How does an antibody grip a surface where charged side chains lie right beside greasy and aromatic ones? Covering the nonpolar groups can pay, but any charge buried along the way needs a partner to replace the water it loses. That is the problem posed by this largely helical site on dynein light chain from chickpea (Cicer arietinum). All structures and binding effects described here are predictions from a model, and none is an experimental finding.

Target sequence: MTKTKRKKNASEDPTENPISMSPPPPSSPQRPSDPPKKIIIINADMGRDMQWEAFDISVTVFEHFSEDRTIAEEIKSEFDRIYGPTWHCIVGRNFGSFVTHKPNHFVYFYLERKAVLLFKYG

Starting antibody Fv: VH: QVQLKQSGPGLVQPSQSLSITCTVSGFSLSSYHVHWVRQSPGKGLEWLGVIGAYGLTLYNTPFTSRLSINKDNSKSQVFFKMNSLQSNDTAIYYCARDGDSPGQGFAYWGQGTLVTVSA VL: DILLTQSPVILSVSPGERVSFSCRASQSIDNKLHWYQQRTNGSPRLLIKYATTLESGIPSRFSGSGSGTDFTLSINSVESEDIADYYCQQGFDRPYTFGAGTKLELK

Structure prediction before any mutation:
């Protein structure tokens, strides 16, 4: 059964979304269930521990690499190692996406100003 | 053989800082998360936070302002520091590691460090 | 935070009896529940992961069942070394939380 599908994300187009991309400052201490401050979850079908793993890996990979393809490859490779193949990762600023994914194995989030799409299928 | 060995003080004065070192063997800190859990008569077992394999930290909400977890992968050491201790912080403090994958429960535990905060 | 309610507080049984420990979650946690044993002066010891999977090295007399909100740990024939406190822990969402525990004692 095909699971969660993602609509095109138009919020990254400055002409279609003039609203600030920065999250507001939290009014209270950040909860442990909240993502790191740099990360904005757009859509998820994934357990919270696995999401946190994706965030932990992504923050580190972004610190060490700047090329989007290399970042995507490193995140995908680490998820294959930890959770078994086959994961797919797409990193970039302005893209639409529509994918089929295994249930509970999909996350789409921004890290700073880049979108990260990570899902398992195959 | 996976082991976690803890150090640190046994008696702490009110408002002082607690520091515990968890020294690990049999695995790499770059590959596994290390969690901190305490056990007190009043609140039982209480998850305090985690430092991830890649260094990201996450703290339980009541502790965000006074807890700091750091590590040195090359020394196989995790450092737990909590400031401004009060008497209700008296507890046994544990470091713990997940099983083979994150979220499989805490398969390995340190021996615990009893911390007593005098009244 | 997800509340885990363990019952009963104390179980008193004779050696060889079957015993069951209950853990109820305040919301569905799928199968993300783990069980621990803690003997006097010892650290917690993982028994069951993901509600039903026996951890390596744990005797086969231990088993777990349940999903969603209601979970059970069972010992099919209690032995004297099973005298301990037993805790459930949810790994579904952070902060991770534990039940208050059930003490197993022999009559």
């Amino acid at each position: 059964m095909t699971k969660t599908k993602r609509k095109k994300n138009a919020s990254e187009d400055p002409t279609e979304n003039p609203i600030s991309m920065s999250p507001p400052p939290p009014s209270s201490p950040q909860r442990p269930s909240d993502p790191p401050k740099k990360i904005i979850i757009i859509n998820a079908d994934m357990g919270r521990d696995m999401q946190w793993e994706a965030f932990d890996i992504s923050v580190t990979v972004f610190e060490h690499f700047s090329e989007d393809r290399t970042i995507a490859e490193e995140i995908k490779s680490e998820f294959d190692r930890i959770y078994g193949p086959t994961w797919h990762c797409i990193v970039g600023r302005n893209f639409g996406s529509f994918v089929t994914h295994k249930p509970n194995h999909f996350v789409y989030f921004y890290l700073e100003r880049k979108a990260v799409l990570l899902f398992k299928y195959g | 053989q996976v082991q976690l060995k803890q150090s640190g003080p046994g008696l702490v004065q009110p408002s002082q800082s607690l520091s515990i070192t968890c020294t690990v063997s049999g695995f790499s800190l770059s590959s596994y998360h290390v969690h901190w859990v305490r056990q007190s008569p009043g609140k039982g077992l209480e998850w305090l936070g985690v430092i991830g394999a890649y260094g990201l930290t996450l703290y339980n909400t009541p502790f965000t302002s006074r807890l700091s977890i750091n590590k040195d992968n090359s020394k196989s050491q995790v450092f737990f520091k909590m400031n401004s201790l009060q008497s209700n912080d008296t507890a046994i403090y544990y470091c713990a590691r997940d099983g083979d994958s994150p979220g499989q429960g805490f398969a390995y535990w340190g021996q615990g460090t009893l911390v007593t905060v005098s009244a | 935070d997800i509340l885990l309610t363990q019952s009963p507080v104390i179980l008193s049984v004779s050696p060889g009896e079957r015993v069951s420990f209950s853990c109820r979650a305040s919301q569905s946690i799928d199968n993300k529940l783990h069980w621990y044993q803690q003997r006097t002066n010892g650290s917690p010891r993982l028994l069951i992961k993901y509600a039903t999977t026996l951890e390596s090295g744990i005797p086969s007399r231990f088993s777990g069942s349940g999903s969603g909100t209601d979970f059970t740990l069972s010992i099919n024939s209690v032995e004297s070394e099973d005298i301990a406190d037993y805790y459930c822990q949810q790994g579904f969402d952070r902060p991770y939380t534990f039940g208050a525990g059930t003490k197993l004692e022999l009559k």

Heavy-chain residues carry the prefix H: and light-chain residues L:, while residues without a prefix belong to the target. Numbering runs sequentially along each chain and follows no antibody scheme. Every round makes substitutions in the best design so far, called the parent, and is judged against it.

## Round 1: H:H33G/H:G52N

What happens when CDR-H1 loses a histidine and CDR-H2 gains an asparagine?

Result: H:H33G/H:G52N is predicted to destabilize the complex greatly. In the parent, H:His33 lies against Trp52 and hydrogen-bonds to Glu53, and glycine has no side chain to do either job. H:Gly52 only grazes Trp52 and Asp56, where asparagine may be an awkward fit. The variant cannot be placed reliably on the target, and either substitution could be responsible.

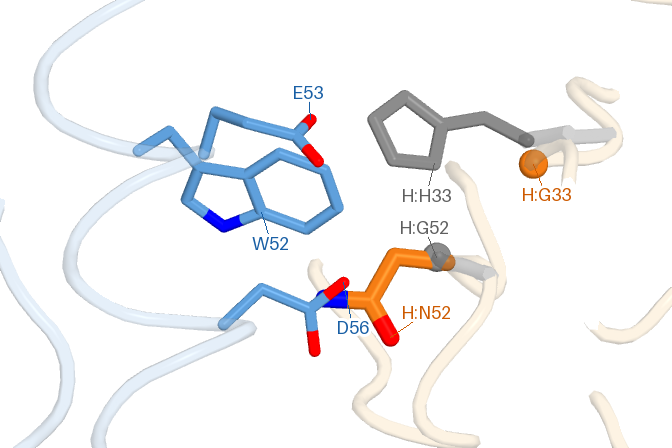
H:H33G/H:G52N laid onto the parent's pose near Trp52, Glu53 and Asp56, with old side chains in gray, new ones in orange and target residues in blue. Each close-up shows one of several predicted models, with close polar atoms joined by dashes; the text counts only contacts that most of the models share.

## Round 2: L:G91E

How does CDR-L3 respond to a glutamate in place of glycine?

Result: The model predicts that L:G91E destabilizes the complex. Position 91 makes only marginal contact with Asp49 before and after, so the new acid finds no partner and may be repelled. The binder shifts, and H:His33 and H:Pro102 pick up packing on Glu53 while L:Arg94 gains a backbone hydrogen bond to Arg48. However, L:Arg94 and L:Pro95 both leave Pro32, and the backbone bond from L:Arg94 to Ser33 breaks. The starting design remains the parent.

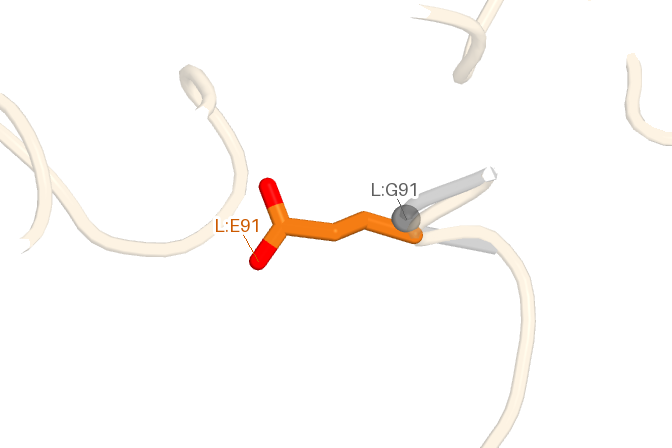
L:G91E, with the old binder laid onto the new pose and no target residue near enough to draw.

## Round 3: H:G55Y

What does an aromatic ring do at this CDR-H2 glycine?

Result: H:G55Y is predicted to destabilize the complex. H:Gly55 just brushes Asp56, and the tyrosine variant has no trustworthy pose, so contacts do not explain the outcome. Glycine can adopt backbone angles that are costly for other residues, and this loop may rely on that freedom.

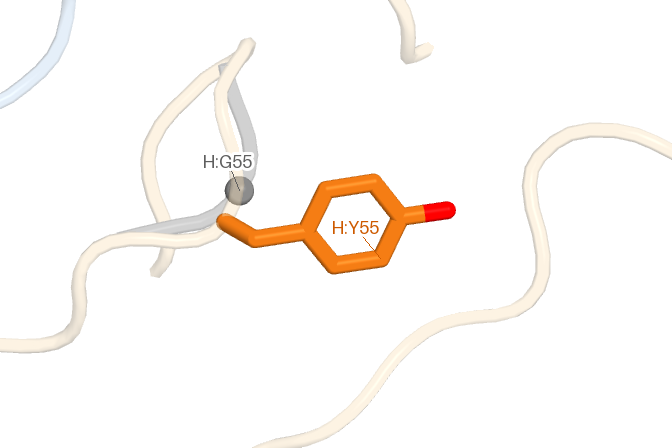
H:G55Y, with no target residue close enough to appear.

## Round 4: H:Y54M

How does methionine compare with tyrosine in CDR-H2?

Result: A large destabilization is predicted for H:Y54M. H:Tyr54 packs against Asp56, Ile57, Thr60 and Glu78, makes backbone hydrogen bonds with Asp56 and Thr60, and also hydrogen-bonds to Glu78. Methionine is hydrophobic but offers neither a flat ring nor a hydroxyl, and the model finds no dependable placement for the variant. Since this substitution comes alone, it points to the tyrosine as an anchor.

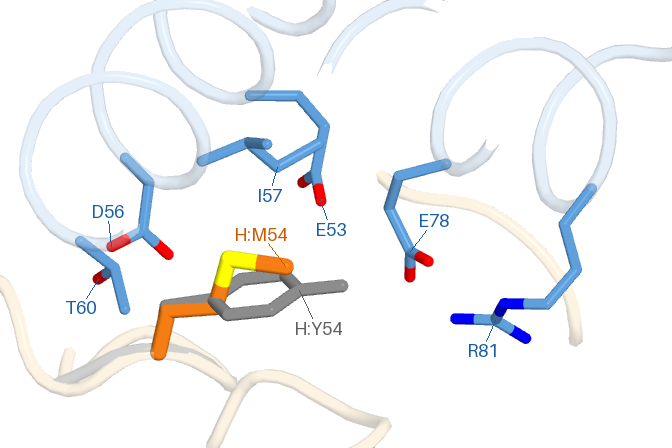
H:Y54M laid onto the parent's pose, among Glu53, Asp56, Ile57, Thr60, Glu78 and Arg81.

## Round 5: H:G52A/H:L56H

What follows from adding a methyl group at one CDR-H2 position and an imidazole at another?

Result: Together, H:G52A/H:L56H are predicted to destabilize the complex. The parent's H:Leu56 rests on Pro36, Trp52 and Asp56 and makes a backbone hydrogen bond with Asp56. The more polar histidine may suit that surface less well, or alanine may crowd the spot where H:Gly52 skims Trp52 and Asp56. The pose is too uncertain to say which.

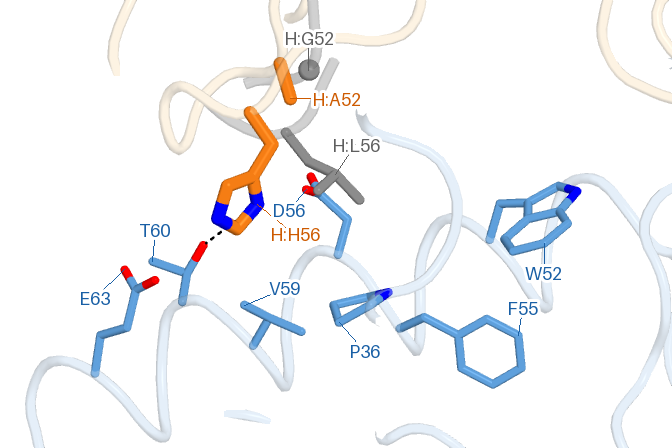
H:G52A/H:L56H, with nearby target residues including Pro36, Trp52, Phe55 and Asp56.

## Round 6: H:G52M/L:R94D

How does a long side chain in CDR-H2 combine with a charge reversal in CDR-L3?

Result: H:G52M/L:R94D is predicted to destabilize the complex. H:Met52 packs on Trp52 and Asp56, which glycine hardly reached. L:Asp94 stays against Trp52 and forms a salt bridge with Arg48, but gives up the arginine's salt bridge to Asp49 and its contacts with Pro32 and Ser33.

As the binder shifts, H:Trp47 and L:Tyr96 meet Trp52 and H:His33 leaves it. H:Tyr54 loses its packing on Glu78 and its backbone bond to Thr60. The new contacts apparently fail to repay these losses, so the parent stays.

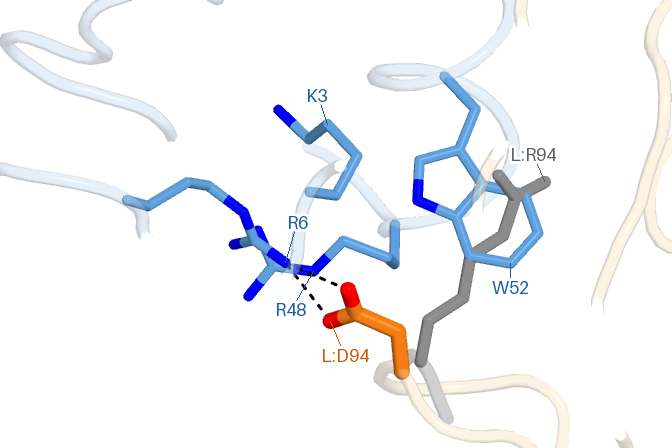
L:R94D, with the old binder laid onto the new pose, near Lys3, Arg6, Arg48 and Trp52.

## Round 7: H:L56I/L:D93G

What is the effect of swapping a leucine for its isomer while removing an acid from CDR-L3?

Result: The prediction for H:L56I/L:D93G is a strongly destabilized complex. L:Asp93 packs against Arg48 and forms a salt bridge with it, which glycine cannot do. Isoleucine branches closer to the backbone than leucine and may sit differently over Pro36, Trp52 and Asp56. No credible pose emerges, and the two effects cannot be separated.

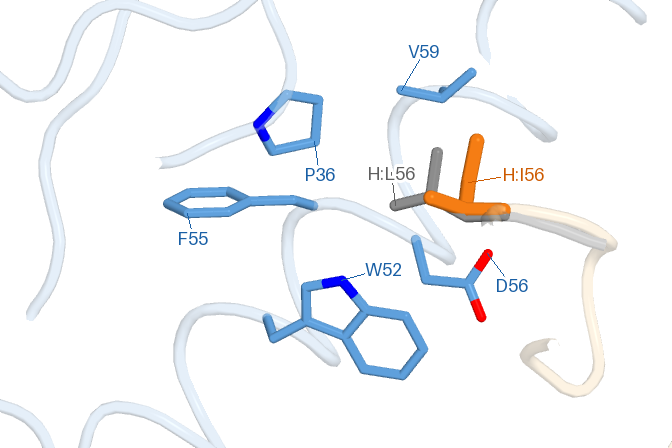
H:L56I laid onto the parent's pose, beside Pro36, Trp52, Phe55, Asp56 and Val59.

## Round 8: H:Y59N

What happens when a tyrosine late in CDR-H2 shrinks to asparagine?

Result: H:Y59N is predicted to destabilize the complex. H:Tyr59 has only a glancing contact with Pro32, and the variant's position on the target is uncertain. Contacts leave this unexplained, though the ring may help support the antibody's own structure.

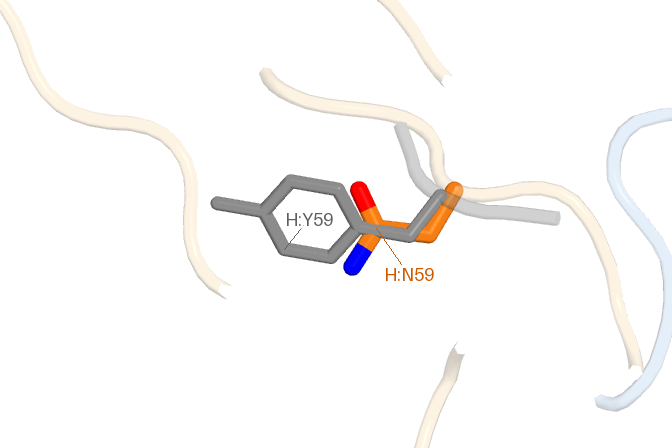
H:Y59N, with no target residue within drawing distance.

## Round 9: H:G55V/L:D93R

How does the design fare with a valine in CDR-H2 and an acid turned basic in CDR-L3?

Result: H:G55V/L:D93R is predicted to destabilize the complex severely, and it yields no reliable pose. Arginine would set a positive charge beside Arg48, where L:Asp93 supplies a negative one. Valine also replaces the glycine next to Asp56 that tolerated tyrosine poorly in round 3. Both changes could contribute.

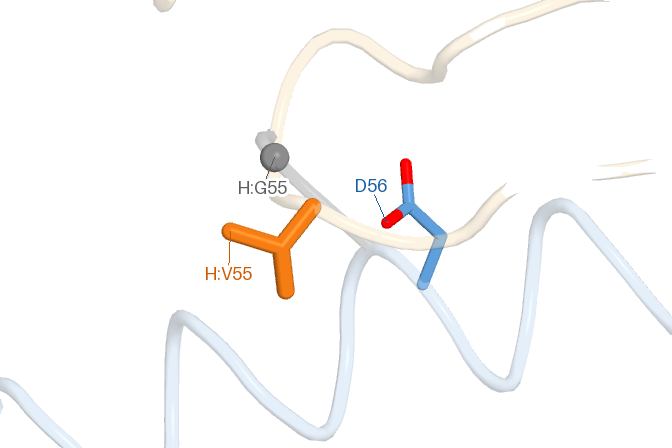
H:G55V beside the target's Asp56.

## Round 10: H:L58E/L:F92A

What comes of trading two hydrophobic side chains for an acid and a methyl group?

Result: H:L58E/L:F92A is predicted to stabilize the complex, and the variant becomes the parent. H:Leu58 packed on Pro32 and Trp52. H:Glu58 keeps the Trp52 packing and adds a hydrogen bond to it, plausibly through the indole NH. Light-chain position 92 scarcely reaches Arg48 as either phenylalanine or alanine.

The binder shifts, taking H:Leu56 off Pro36 and L:Arg94 away from Pro32 and Ser33, so these contacts with the target's proline-rich stretch seem dispensable. The new hydrogen bond is an appealing explanation for the gain, but neither substitution is tested alone.

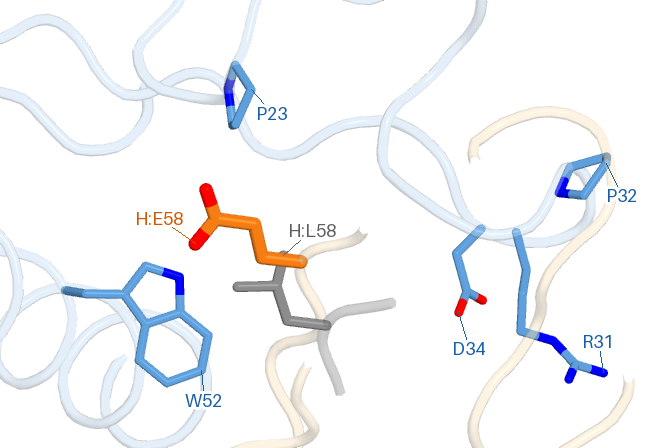
H:L58E, with Pro23, Arg31, Pro32, Asp34 and Trp52 of the target.

## Round 11: H:Y59D/H:G103L

What do an aspartate in CDR-H2 and a leucine in CDR-H3 do to the new parent?

Result: The model predicts marked destabilization for H:Y59D/H:G103L and cannot settle on a pose. H:Tyr59 has no consistent target contact in this parent, so any cost of replacing it is probably indirect, as in round 8. H:Gly103 lightly touches Asp49, and leucine could crowd that acid or reshape the loop. The contacts do not decide the matter.

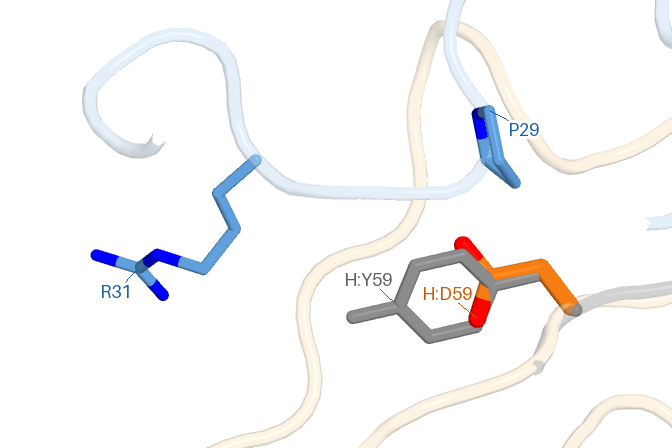
H:Y59D laid onto the parent's pose, near the target's Pro29 and Arg31.

## Round 12: H:S101I

How does a branched hydrocarbon compare with a small hydroxyl side chain in CDR-H3?

Result: H:S101I is predicted to stabilize the complex greatly. H:Ser101 only skims Ile82, whereas H:Ile101 packs against Tyr83 in a shifted pose. Ile82 and Tyr83 offer a nonpolar patch, and isoleucine probably shields part of it from water in a way serine cannot. This lone substitution earns the credit and is carried forward.

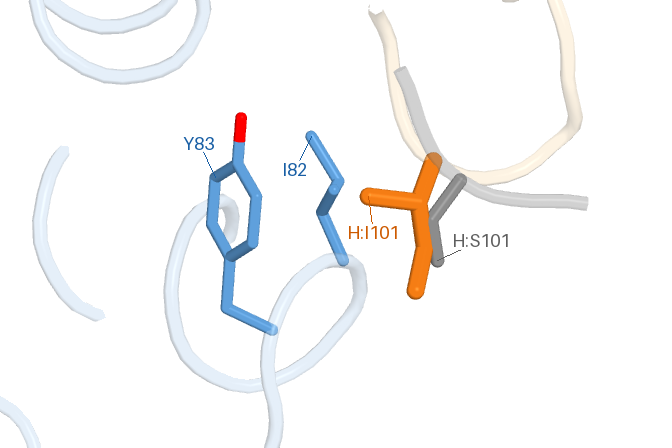
H:S101I next to Ile82 and Tyr83.

## Round 13: H:S31R/H:H33N

What happens when CDR-H1 takes on an arginine and exchanges its histidine for an amide?

Result: The pair H:S31R/H:H33N is predicted to stabilize the complex, making this the next parent. H:Ser31 had no lasting target contact, but H:Arg31 reaches Glu78 to form a salt bridge and packs on Arg81, despite their like charges. H:Asn33 gives up the histidine's packing on Trp52 yet keeps the hydrogen bond to Glu53, something glycine could not offer in round 1.

In the shifted pose, H:Pro102 gains packing on Glu53 and Ile82, while H:Asp98 comes close to the similarly charged Glu53. The gains apparently outweigh the repulsions, although each substitution's share is unknown.

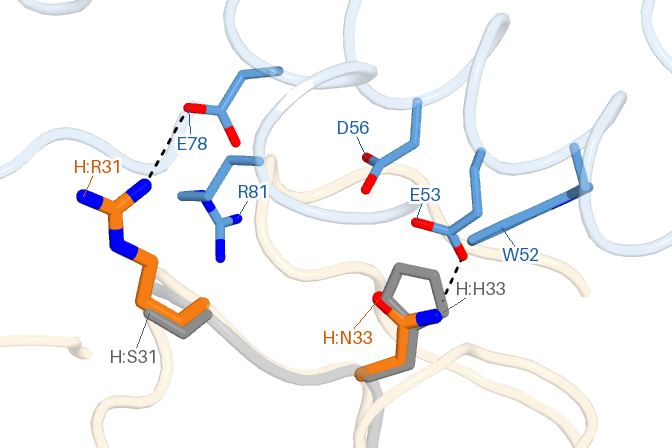
H:S31R/H:H33N, with the old binder laid onto the new pose, near Trp52, Glu53, Asp56, Glu78 and Arg81.

## Round 14: H:Y54E/H:L56P

How does CDR-H2 respond to a glutamate and a proline together?

Result: H:Y54E/H:L56P is predicted to destabilize the complex sharply, leaving no convincing pose. Glutamate would replace the ring of H:Tyr54 with a negative charge near Asp56 and Glu78. H:Leu56 now packs on Trp52, Phe55 and Asp56 and retains its backbone bond to Asp56. Proline, which is short, rigid and lacks a backbone NH, could upset both roles.

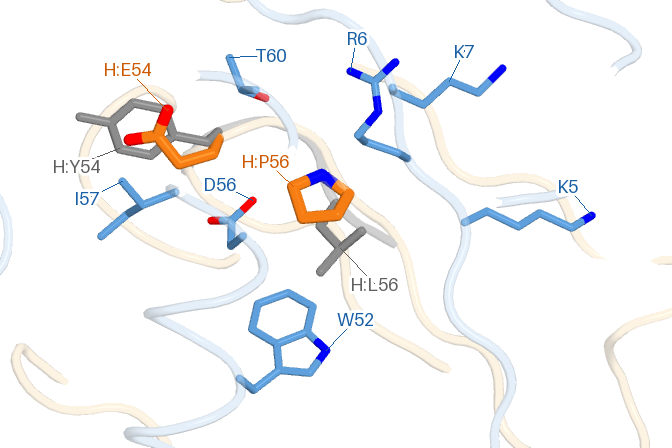
H:Y54E/H:L56P laid onto the parent's pose, with target residues including Trp52, Asp56, Ile57 and Thr60.

## Round 15: H:G52S/H:Y54L

What do serine and leucine do in place of the CDR-H2 glycine and tyrosine?

Result: A far less stable complex is predicted for H:G52S/H:Y54L. The antibody adopts a different pose, with H:Ser52 packing on Trp52, which glycine only grazed. H:Leu54 lies against Phe55 and Val59, having abandoned the tyrosine's contacts with Asp56, Ile57, Thr60 and Glu78. The serine may contribute, but as in round 4, hydrophobicity alone seems a poor substitute for tyrosine.

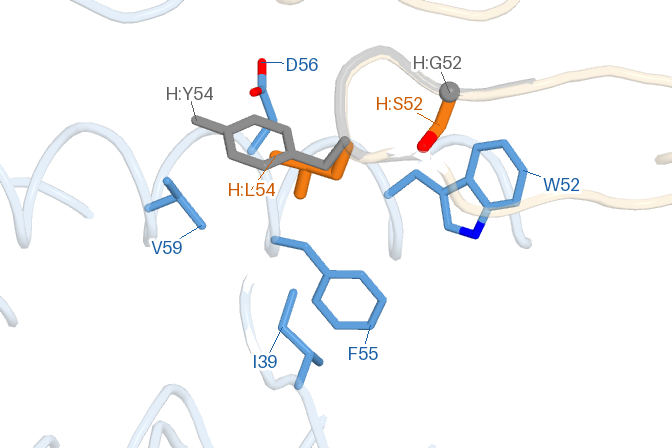
H:G52S/H:Y54L, with the old binder laid onto the new pose, near Ile39, Trp52, Phe55, Asp56 and Val59.

## What the target asks of a binder

The best design is the one from round 13, carrying H:S31R/H:H33N/H:L58E/H:S101I/L:F92A. It is predicted to form a much more stable complex than the starting antibody, and its interface is modelled with confidence.

Final design: VH: QVQLKQSGPGLVQPSQSLSITCTVSGFSLSRYNVHWVRQSPGKGLEWLGVIGAYGLTEYNTPFTSRLSINKDNSKSQVFFKMNSLQSNDTAIYYCARDGDIPGQGFAYWGQGTLVTVSA VL: DILLTQSPVILSVSPGERVSFSCRASQSIDNKLHWYQQRTNGSPRLLIKYATTLESGIPSRFSGSGSGTDFTLSINSVESEDIADYYCQQGADRPYTFGAGTKLELK

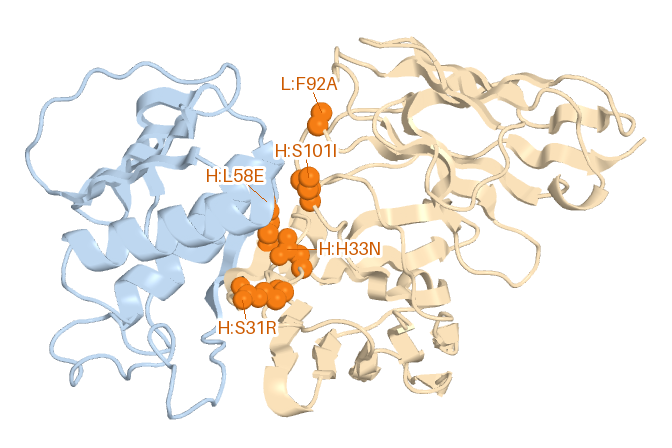
The whole final complex, with the target in pale blue, the binder in pale orange and side chains that differ from the start as orange spheres.

The predictions favor a binder anchored by H:Tyr54, which spans Asp56, Ile57, Thr60 and Glu78, while the backbone from H:Ala53 to H:Leu56 hydrogen-bonds to Asp56. Trp52 is covered by H:Val50, H:Leu56, H:Glu58 and L:Arg94, with the glutamate adding a hydrogen bond. The patch at Ile82 and Tyr83 suits nonpolar side chains, supplied by H:Ile101 and H:Pro102, and the isoleucine is the clearest single gain.

Around this packing, the favored design matches charges and polar groups. L:Asp93 pairs with Arg48, L:Arg94 and L:Tyr96 engage Asp49, H:Arg31 pairs with Glu78, and H:Asn33 hydrogen-bonds to Glu53.

Single substitutions argue against replacing H:Tyr54, putting bulk at H:Gly55, shrinking H:Tyr59 or placing an acid at L:Gly91 near Asp49. On the weaker evidence of paired substitutions, the predictions also favor keeping H:Gly52, H:Leu56 and H:Gly103, retaining a hydrogen-bonding side chain at heavy-chain position 33, and avoiding the loss or reversal of the charges on L:Asp93 and L:Arg94.